# Binder design against a YolD-like family protein from Peribacillus

Target sequence: MINDRGAKKWTSIMLPEHVKLLSAWTEEQKLVEKPVLDEQELERIRILVMDSLNYTLPIRVVYWKDGLFTKRTGIVAKVDELNKLIKLDLLSGETFIPIDSIKSVRI

Starting binder: SELEKEMMKILLKTLIPILKAYIAIMDKMEKEGKVDIKILKEMSKILHIIAVLKDMLDEDEKDEEIIKLKEEVEKLKQEAVNKIKSLVKQQ

A model of the two together, with the target as the first chain:
Amino acid sequence: MINDRGAKKWTSIMLPEHVKLLSAWTEEQKLVEKPVLDEQELERIRILVMDSLNYTLPIRVVYWKDGLFTKRTGIVAKVDELNKLIKLDLLSGETFIPIDSIKSVRI
Amino acid sequence: SELEKEMMKILLKTLIPILKAYIAIMDKMEKEGKVDIKILKEMSKILHIIAVLKDMLDEDEKDEEIIKLKEEVEKLKQEAVNKIKSLVKQQ
């Protein structure tokens, strides 16, 4: 009874909507660990953050939040050394990014 | 969408002469040794808008006109960034 017929029940049709649900679950389960950067990468980030602060230049910041990388474009308004945050002014509003969560920065 | 592509071409085409005009103003400030901070702040706002627009477009665009416009905007952006740094150092 528990033979090829059981296996055939297992191989019976996966409906297209079930495939979509599995794909959506897979994408939602693509959480990543917080990045660990070496000293060269950290120094490049520091330079670009300070360039944004000192020259009022926009930067694109990729940072880790809740298992995912988030991207924000803005100008650094403040570097809060005590709380280890940067304040990034956006075209509409502002956001605060933990320095140790930053993966990359570019101009 | 094709409408979004056409609007983006218009935006990029509009930004290029604006960038050139501000770069010319900054060139004059550099030669005269007089720095107007208001002009630098306006240029930074323009660069910020450009950076946001590029985020909307950067992926796998294949439209040749958009690619050429993005390249010219990037060239002008780099000129503006270099000029801003130079003028700030004169302060």

The structures here are computed, and every change in binding is a prediction rather than a measurement.

## The helices facing target Tyr55, Pro58 and Arg60

Round 1 makes the replacements D58Q and K85E in the starting binder, which serves as the template. Asp58, in a loop, has no steady target contact, while Lys85 on helix 3 forms a salt bridge with target Asp51 and rests against target Tyr55. The pair is predicted to destabilize the complex severely, leaving no reliable pose. Glu85 would face another negative charge, a likely source of repulsion.

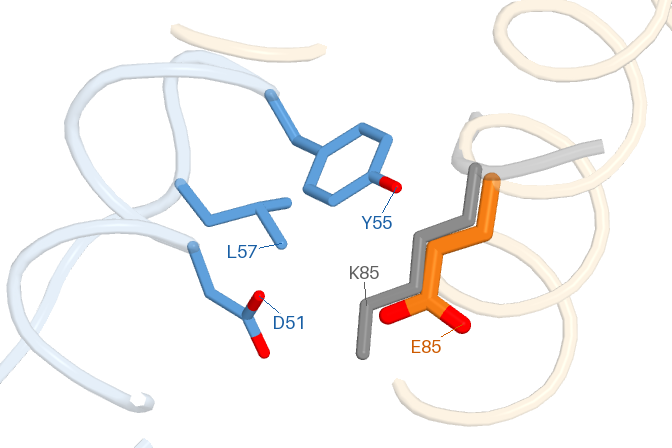
K85E near target Asp51, Tyr55 and Leu57, with the old side chain gray, the new one orange and target residues blue. Only one of the repeated predictions is pictured each time, with dashes for its possible hydrogen bonds; the description keeps to bonds found in a majority of the models.

Round 2 tries L47Y and D55T on helix 2. Leu47 lies against target Pro58; Asp55 pairs with target Arg60 and hydrogen-bonds to target Thr73. The variant comes out far behind in the prediction, its placement uncertain. Threonine cannot keep the salt bridge, and tyrosine may crowd the proline.

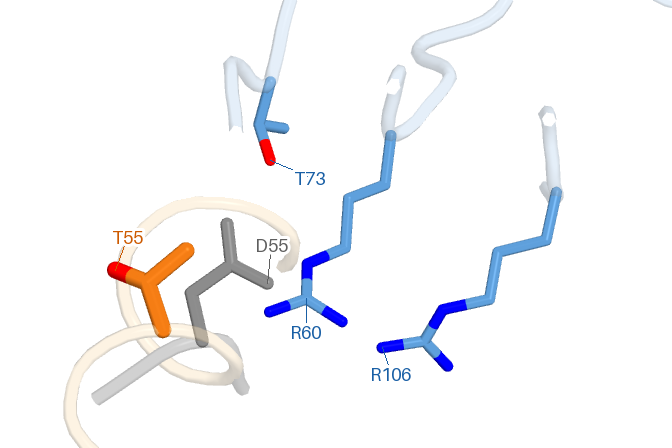
D55T beside target Arg60, Thr73 and Arg106.

Round 3 combines H48I, V81W and K85N. His48 on helix 2 covers target Pro58, Gly74, Ile75, Leu90 and Leu91; Val81 on helix 3 touches target Leu57; Lys85 holds the target's Asp51. The modelled interaction gets much weaker, and no clear pose emerges. The lost charge, the bulky tryptophan or isoleucine's shape could each be responsible.

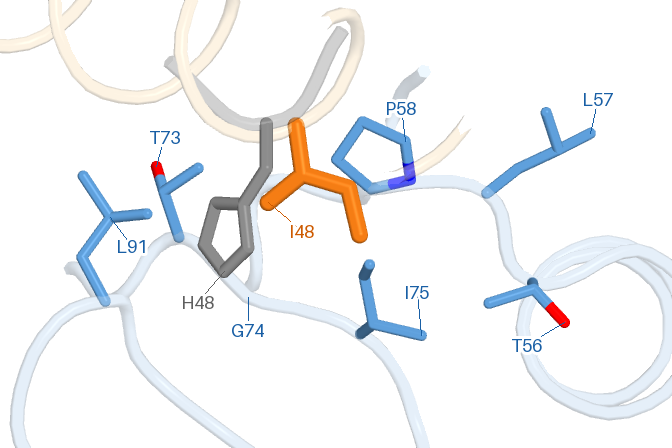
H48I among target Pro58, Gly74, Ile75 and Leu91.

In round 4, A51F, D55E and K77G alter the binder's contact with target Pro58, its bridge to target Arg60, and a hydrogen bond from helix 3 to the backbone of target Ile107, respectively. The design is predicted to bind much worse and finds no dependable position. Glutamate keeps the charge but may overreach, phenylalanine may not fit, and glycine tends to loosen helices.

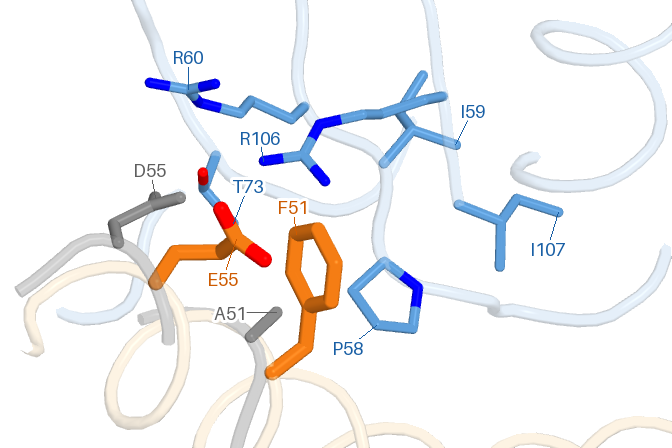
D55E and A51F near target Pro58, Arg60 and Thr73.

## Around the target's Gly74 strand and Leu91 loop

Round 5 introduces V52W, K77H and K89Q. Binder Val52 touches target Leu91, Lys77 bonds to the target's Ile107 backbone, and Lys89 only grazes target Tyr55. This set falls far behind in the prediction, without a settled pose. Tryptophan may be too large for valine's place, though its effect is not isolated.

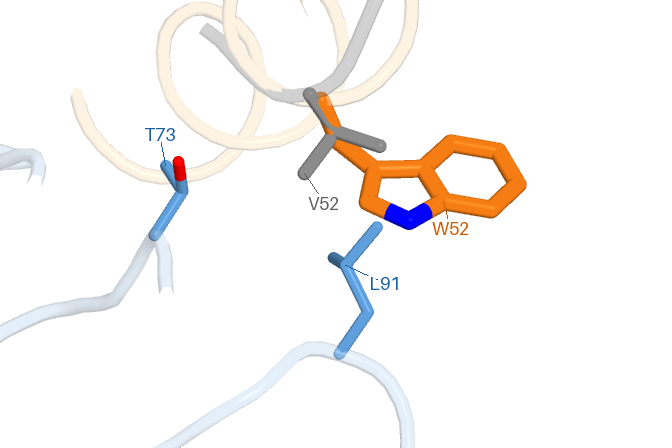
V52W beside target Thr73 and Leu91.

Round 6 pairs H48V with K85F, changing the histidine over target Gly74 and the lysine at target Asp51 and Tyr55. A large destabilization is predicted, and the binding mode is unresolved. Valine may be too short to cover the patch, and phenylalanine gives up the salt bridge.

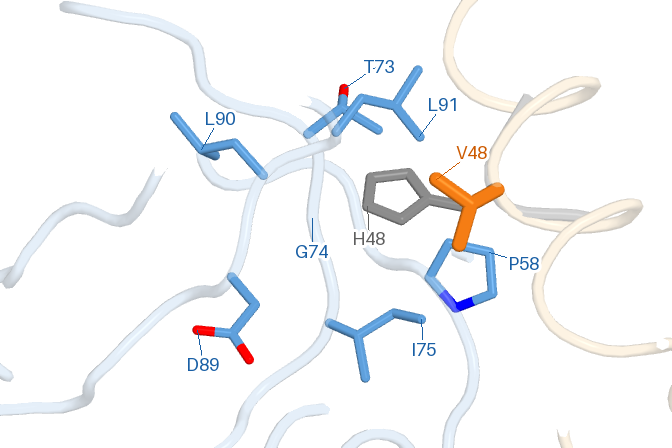
H48V facing target Pro58, Gly74, Ile75 and Leu91.

Round 7 tests S44L with L47Y. Ser44 on helix 2 touches target Thr56 and hydrogen-bonds to its backbone, while Leu47 meets target Pro58. The modelled interaction weakens sharply. The binder shifts: Tyr47 still reaches the proline, but Leu44 takes over the patch around target Gly74, and His48 loses target Pro58, Gly74 and Ile75. Serine's hydrogen bond probably helps keep the helix in register.

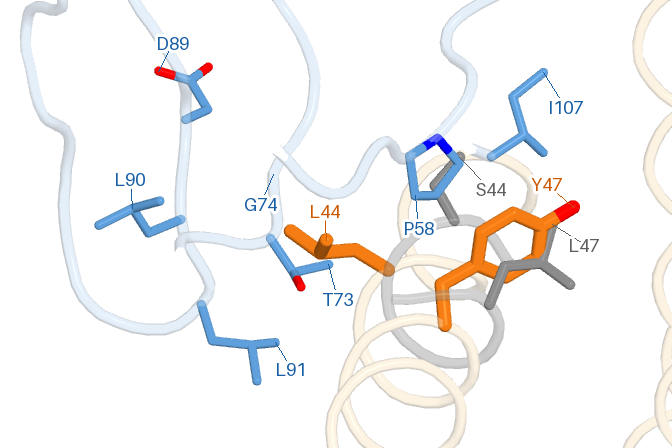
S44L and L47Y near target Pro58, Gly74 and Leu91, with the old binder laid onto the new pose.

## The flanks at target Tyr55, Thr56 and Ile107

Round 8 brings together L47Y, D58A and V88R. Leu47 contacts target Pro58, Asp58 has no regular partner, and Val88 on helix 3 leans on target Tyr55. Predicted binding is far worse, with no trustworthy pose. Tyr47 is again a suspect, and charged arginine may be a poor partner for the target's ring.

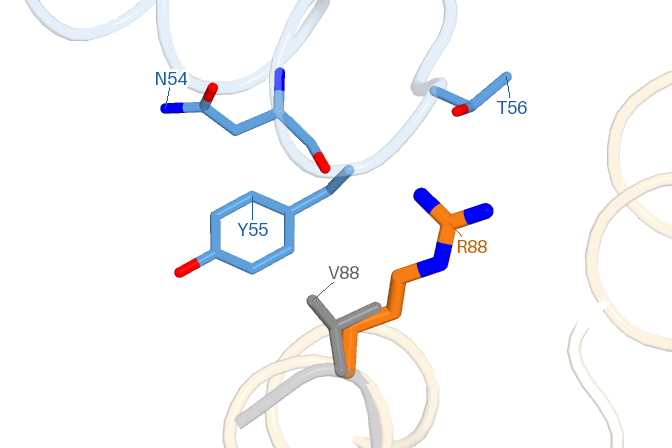
V88R beside target Asn54, Tyr55 and Thr56.

Round 9 makes Y22L, K41L and K77Y. Neither Tyr22 on helix 1 nor Lys41 on helix 2 steadily touches the target; Lys77 has its hydrogen bond to target Ile107. The combination is predicted to stabilize the complex, and it becomes the template. Leu22 stays out of contact, Leu41 settles against target Thr56, and Tyr77 just brushes target Pro58 and Ile107. Binder Gln78 now bonds to the Ile107 backbone, Val81 also reaches that residue, and Asp58 bridges to target Arg60. The gain plausibly reflects new nonpolar contact and these rearrangements, but no single replacement can take the credit.

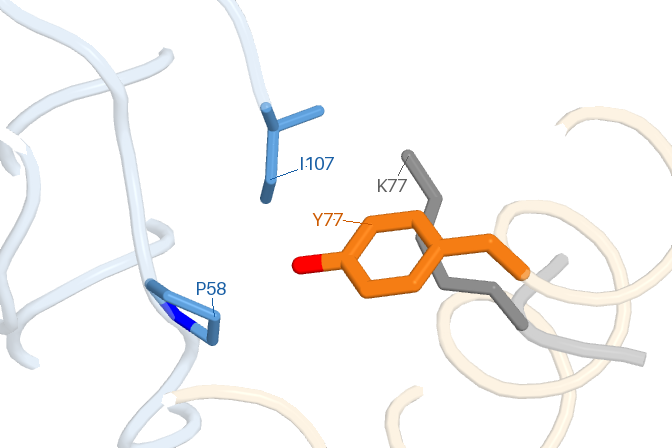
K77Y near target Pro58 and Ile107.

## The nonpolar surface at target Leu57, Pro58 and Leu91

Round 10 applies L47I, I49P and K89M, at binder residues that in this template touch target Pro58, Leu91 and Tyr55, respectively. The variant trails the template by a wide margin in the prediction. Each new residue keeps its partner, and Tyr77 sits closer against target Ile107, but Lys85 stops packing against target Asp51. Proline inside helix 2 is a likely liability because it breaks backbone hydrogen bonding.

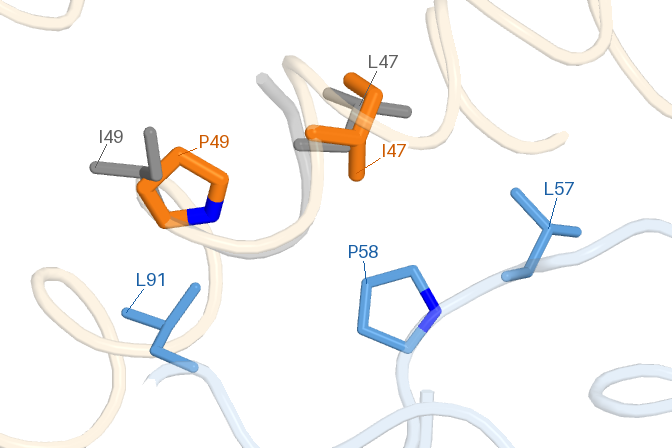
L47I and I49P near target Leu57, Pro58 and Leu91.

Round 11 tries A51E and K89Q, where the alanine meets target Pro58 and the lysine meets target Tyr55. The complex is predicted to be much less stable, and no convincing pose remains. Glutamate probably forces both bulk and charge into a tight space.

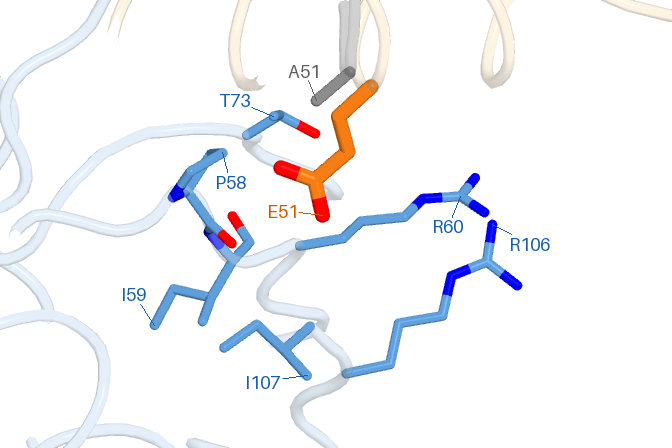
A51E near target Pro58, Arg60 and Thr73.

Round 12 combines L47G, A51K and V81M. Binder Leu47 and Ala51 both contact target Pro58, and Val81 contacts target Leu57 and Ile107. The modelled interaction is far weaker, with the binder's position unclear. Glycine strips away nonpolar surface, while the longer lysine and methionine may crowd their sites.

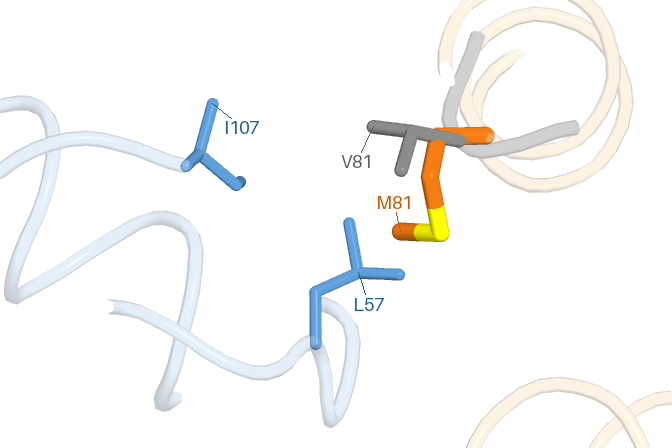
V81M beside target Leu57 and Ile107.

Round 13 makes I49A and I84M. Ile49 lies on target Leu91, and Ile84 on helix 3 lies on target Leu57. This design is predicted to bind far worse. Ala49 hardly reaches its partner, Met84 keeps its own, Tyr77 packs against target Ile107, and Lys85 loses its packing with target Asp51. These modest changes do not explain so large a drop.

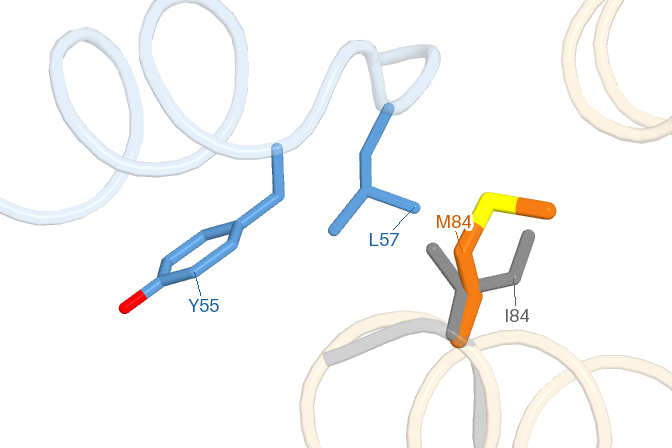
I84M beside target Tyr55 and Leu57.

## Helix 2 across target Arg60, Thr73 and Gly74

Round 14 pairs I49F, at the contact with target Leu91, with D55R, at the aspartate that engages target Arg60 and Thr73. The prediction puts it far behind and offers no firm pose. Arginine facing arginine likely turns attraction into repulsion, and phenylalanine's bulk may add to the cost.

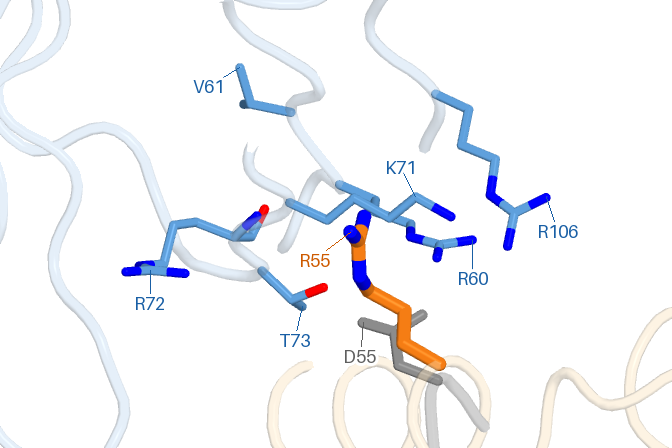
D55R near target Arg60, Thr73 and Arg106.

Round 15 tests H48L and V88Y. His48 still spans target Pro58, Gly74, Ile75, Leu90 and Leu91, and Val88 rests on target Tyr55. The pair comes out ahead in the prediction and is carried forward as the template. Leu48 covers much the same patch, gaining target Thr73 and dropping Leu90, while Tyr88 stays on target Tyr55. Binder Ile49, Ala51 and Lys89 lose their packing against the target. Leucine may suit the largely nonpolar patch better than histidine, and tyrosine offers a broader face to the target's ring; either could account for the gain.

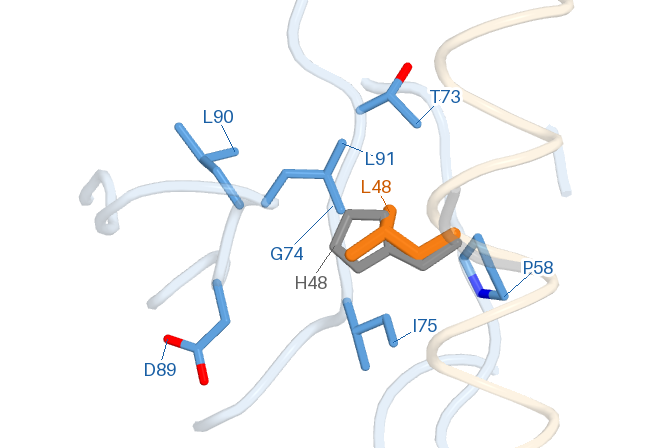
H48L over target Pro58, Thr73, Gly74, Ile75 and Leu91.

Round 16 introduces L47R and A51I. Leu47 sits on target Pro58, while Ala51 now only skims target Pro58 and Thr73. The replacements are predicted to destabilize the complex greatly, and the pose becomes unreliable. Arginine puts charge against a nonpolar ring, and alanine's light contact may not mean there is room for isoleucine.

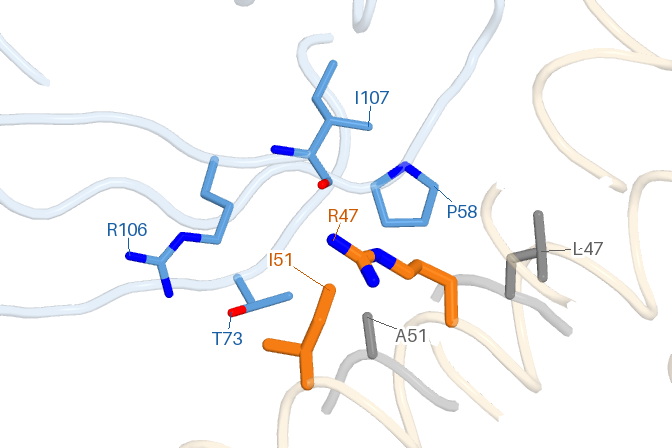
L47R and A51I near target Pro58, Thr73 and Ile107.

Round 17 makes S44V, L48Y and D58Y, changing the binder's hydrogen bond to target Thr56, its cover over the Gly74 patch and its loop's bridge to target Arg60. The modelled interaction gets much weaker, with no well-defined pose. Neither Val44 nor Tyr58 can reproduce the original polar link, and Tyr48 may overfill the patch.

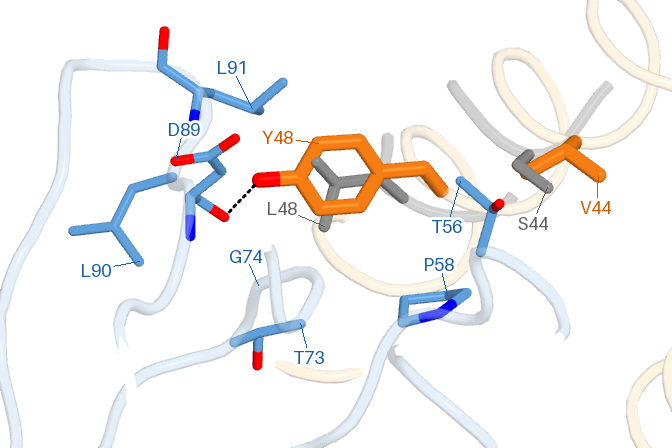
L48Y and S44V near target Thr56, Pro58, Gly74 and Leu91.

## The whole interface

The best design is the round 15 template, carrying Y22L, K41L, H48L, K77Y and V88Y. It is predicted to bind far better than the starting binder, with a confidently modelled interface.

Final binder: SELEKEMMKILLKTLIPILKALIAIMDKMEKEGKVDIKILLEMSKILLIIAVLKDMLDEDEKDEEIIKLKEEVEKLYQEAVNKIKSLYKQQ

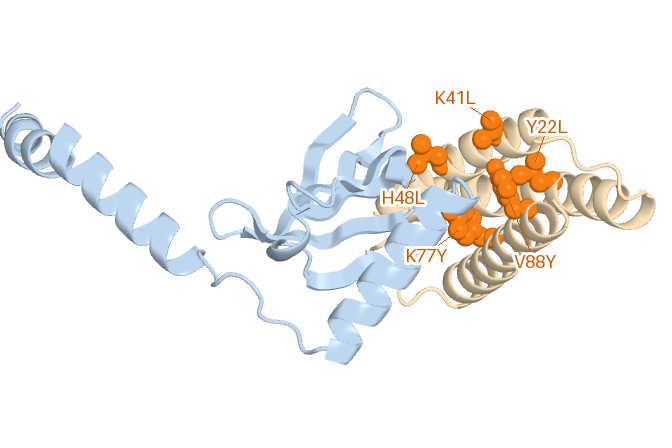
The final complex, with the target pale blue, the binder pale orange and side chains that differ from the start as orange spheres.

Because replacements always come in groups, preferences at single positions are inferences. The predictions favor a nonpolar center on binder helix 2: Leu47 on target Pro58, Leu48 over the Gly74 patch, Val52 against target Thr73 and Leu91, and Leu41 on target Thr56. On helix 3, they favor aliphatic Val81 and Ile84 against target Leu57, and aromatic Tyr88 against target Tyr55.

Around this center, they favor specific polar partners: a small hydrogen-bonding Ser44 for the target's Thr56 backbone, Gln78 for its Ile107 backbone, acidic Asp55 and Asp58 for its Arg60, and basic Lys85 for its Asp51.

The predictions argue against reversing the charge at binder position 55 or 85, enlarging Ala51, putting aromatic bulk at 47, 48 or 52, and introducing proline or glycine into the binding helices. Even conservative changes warrant care: leucine at 48 belongs to the best design, whereas isoleucine and valine there appear only in designs predicted to bind much worse.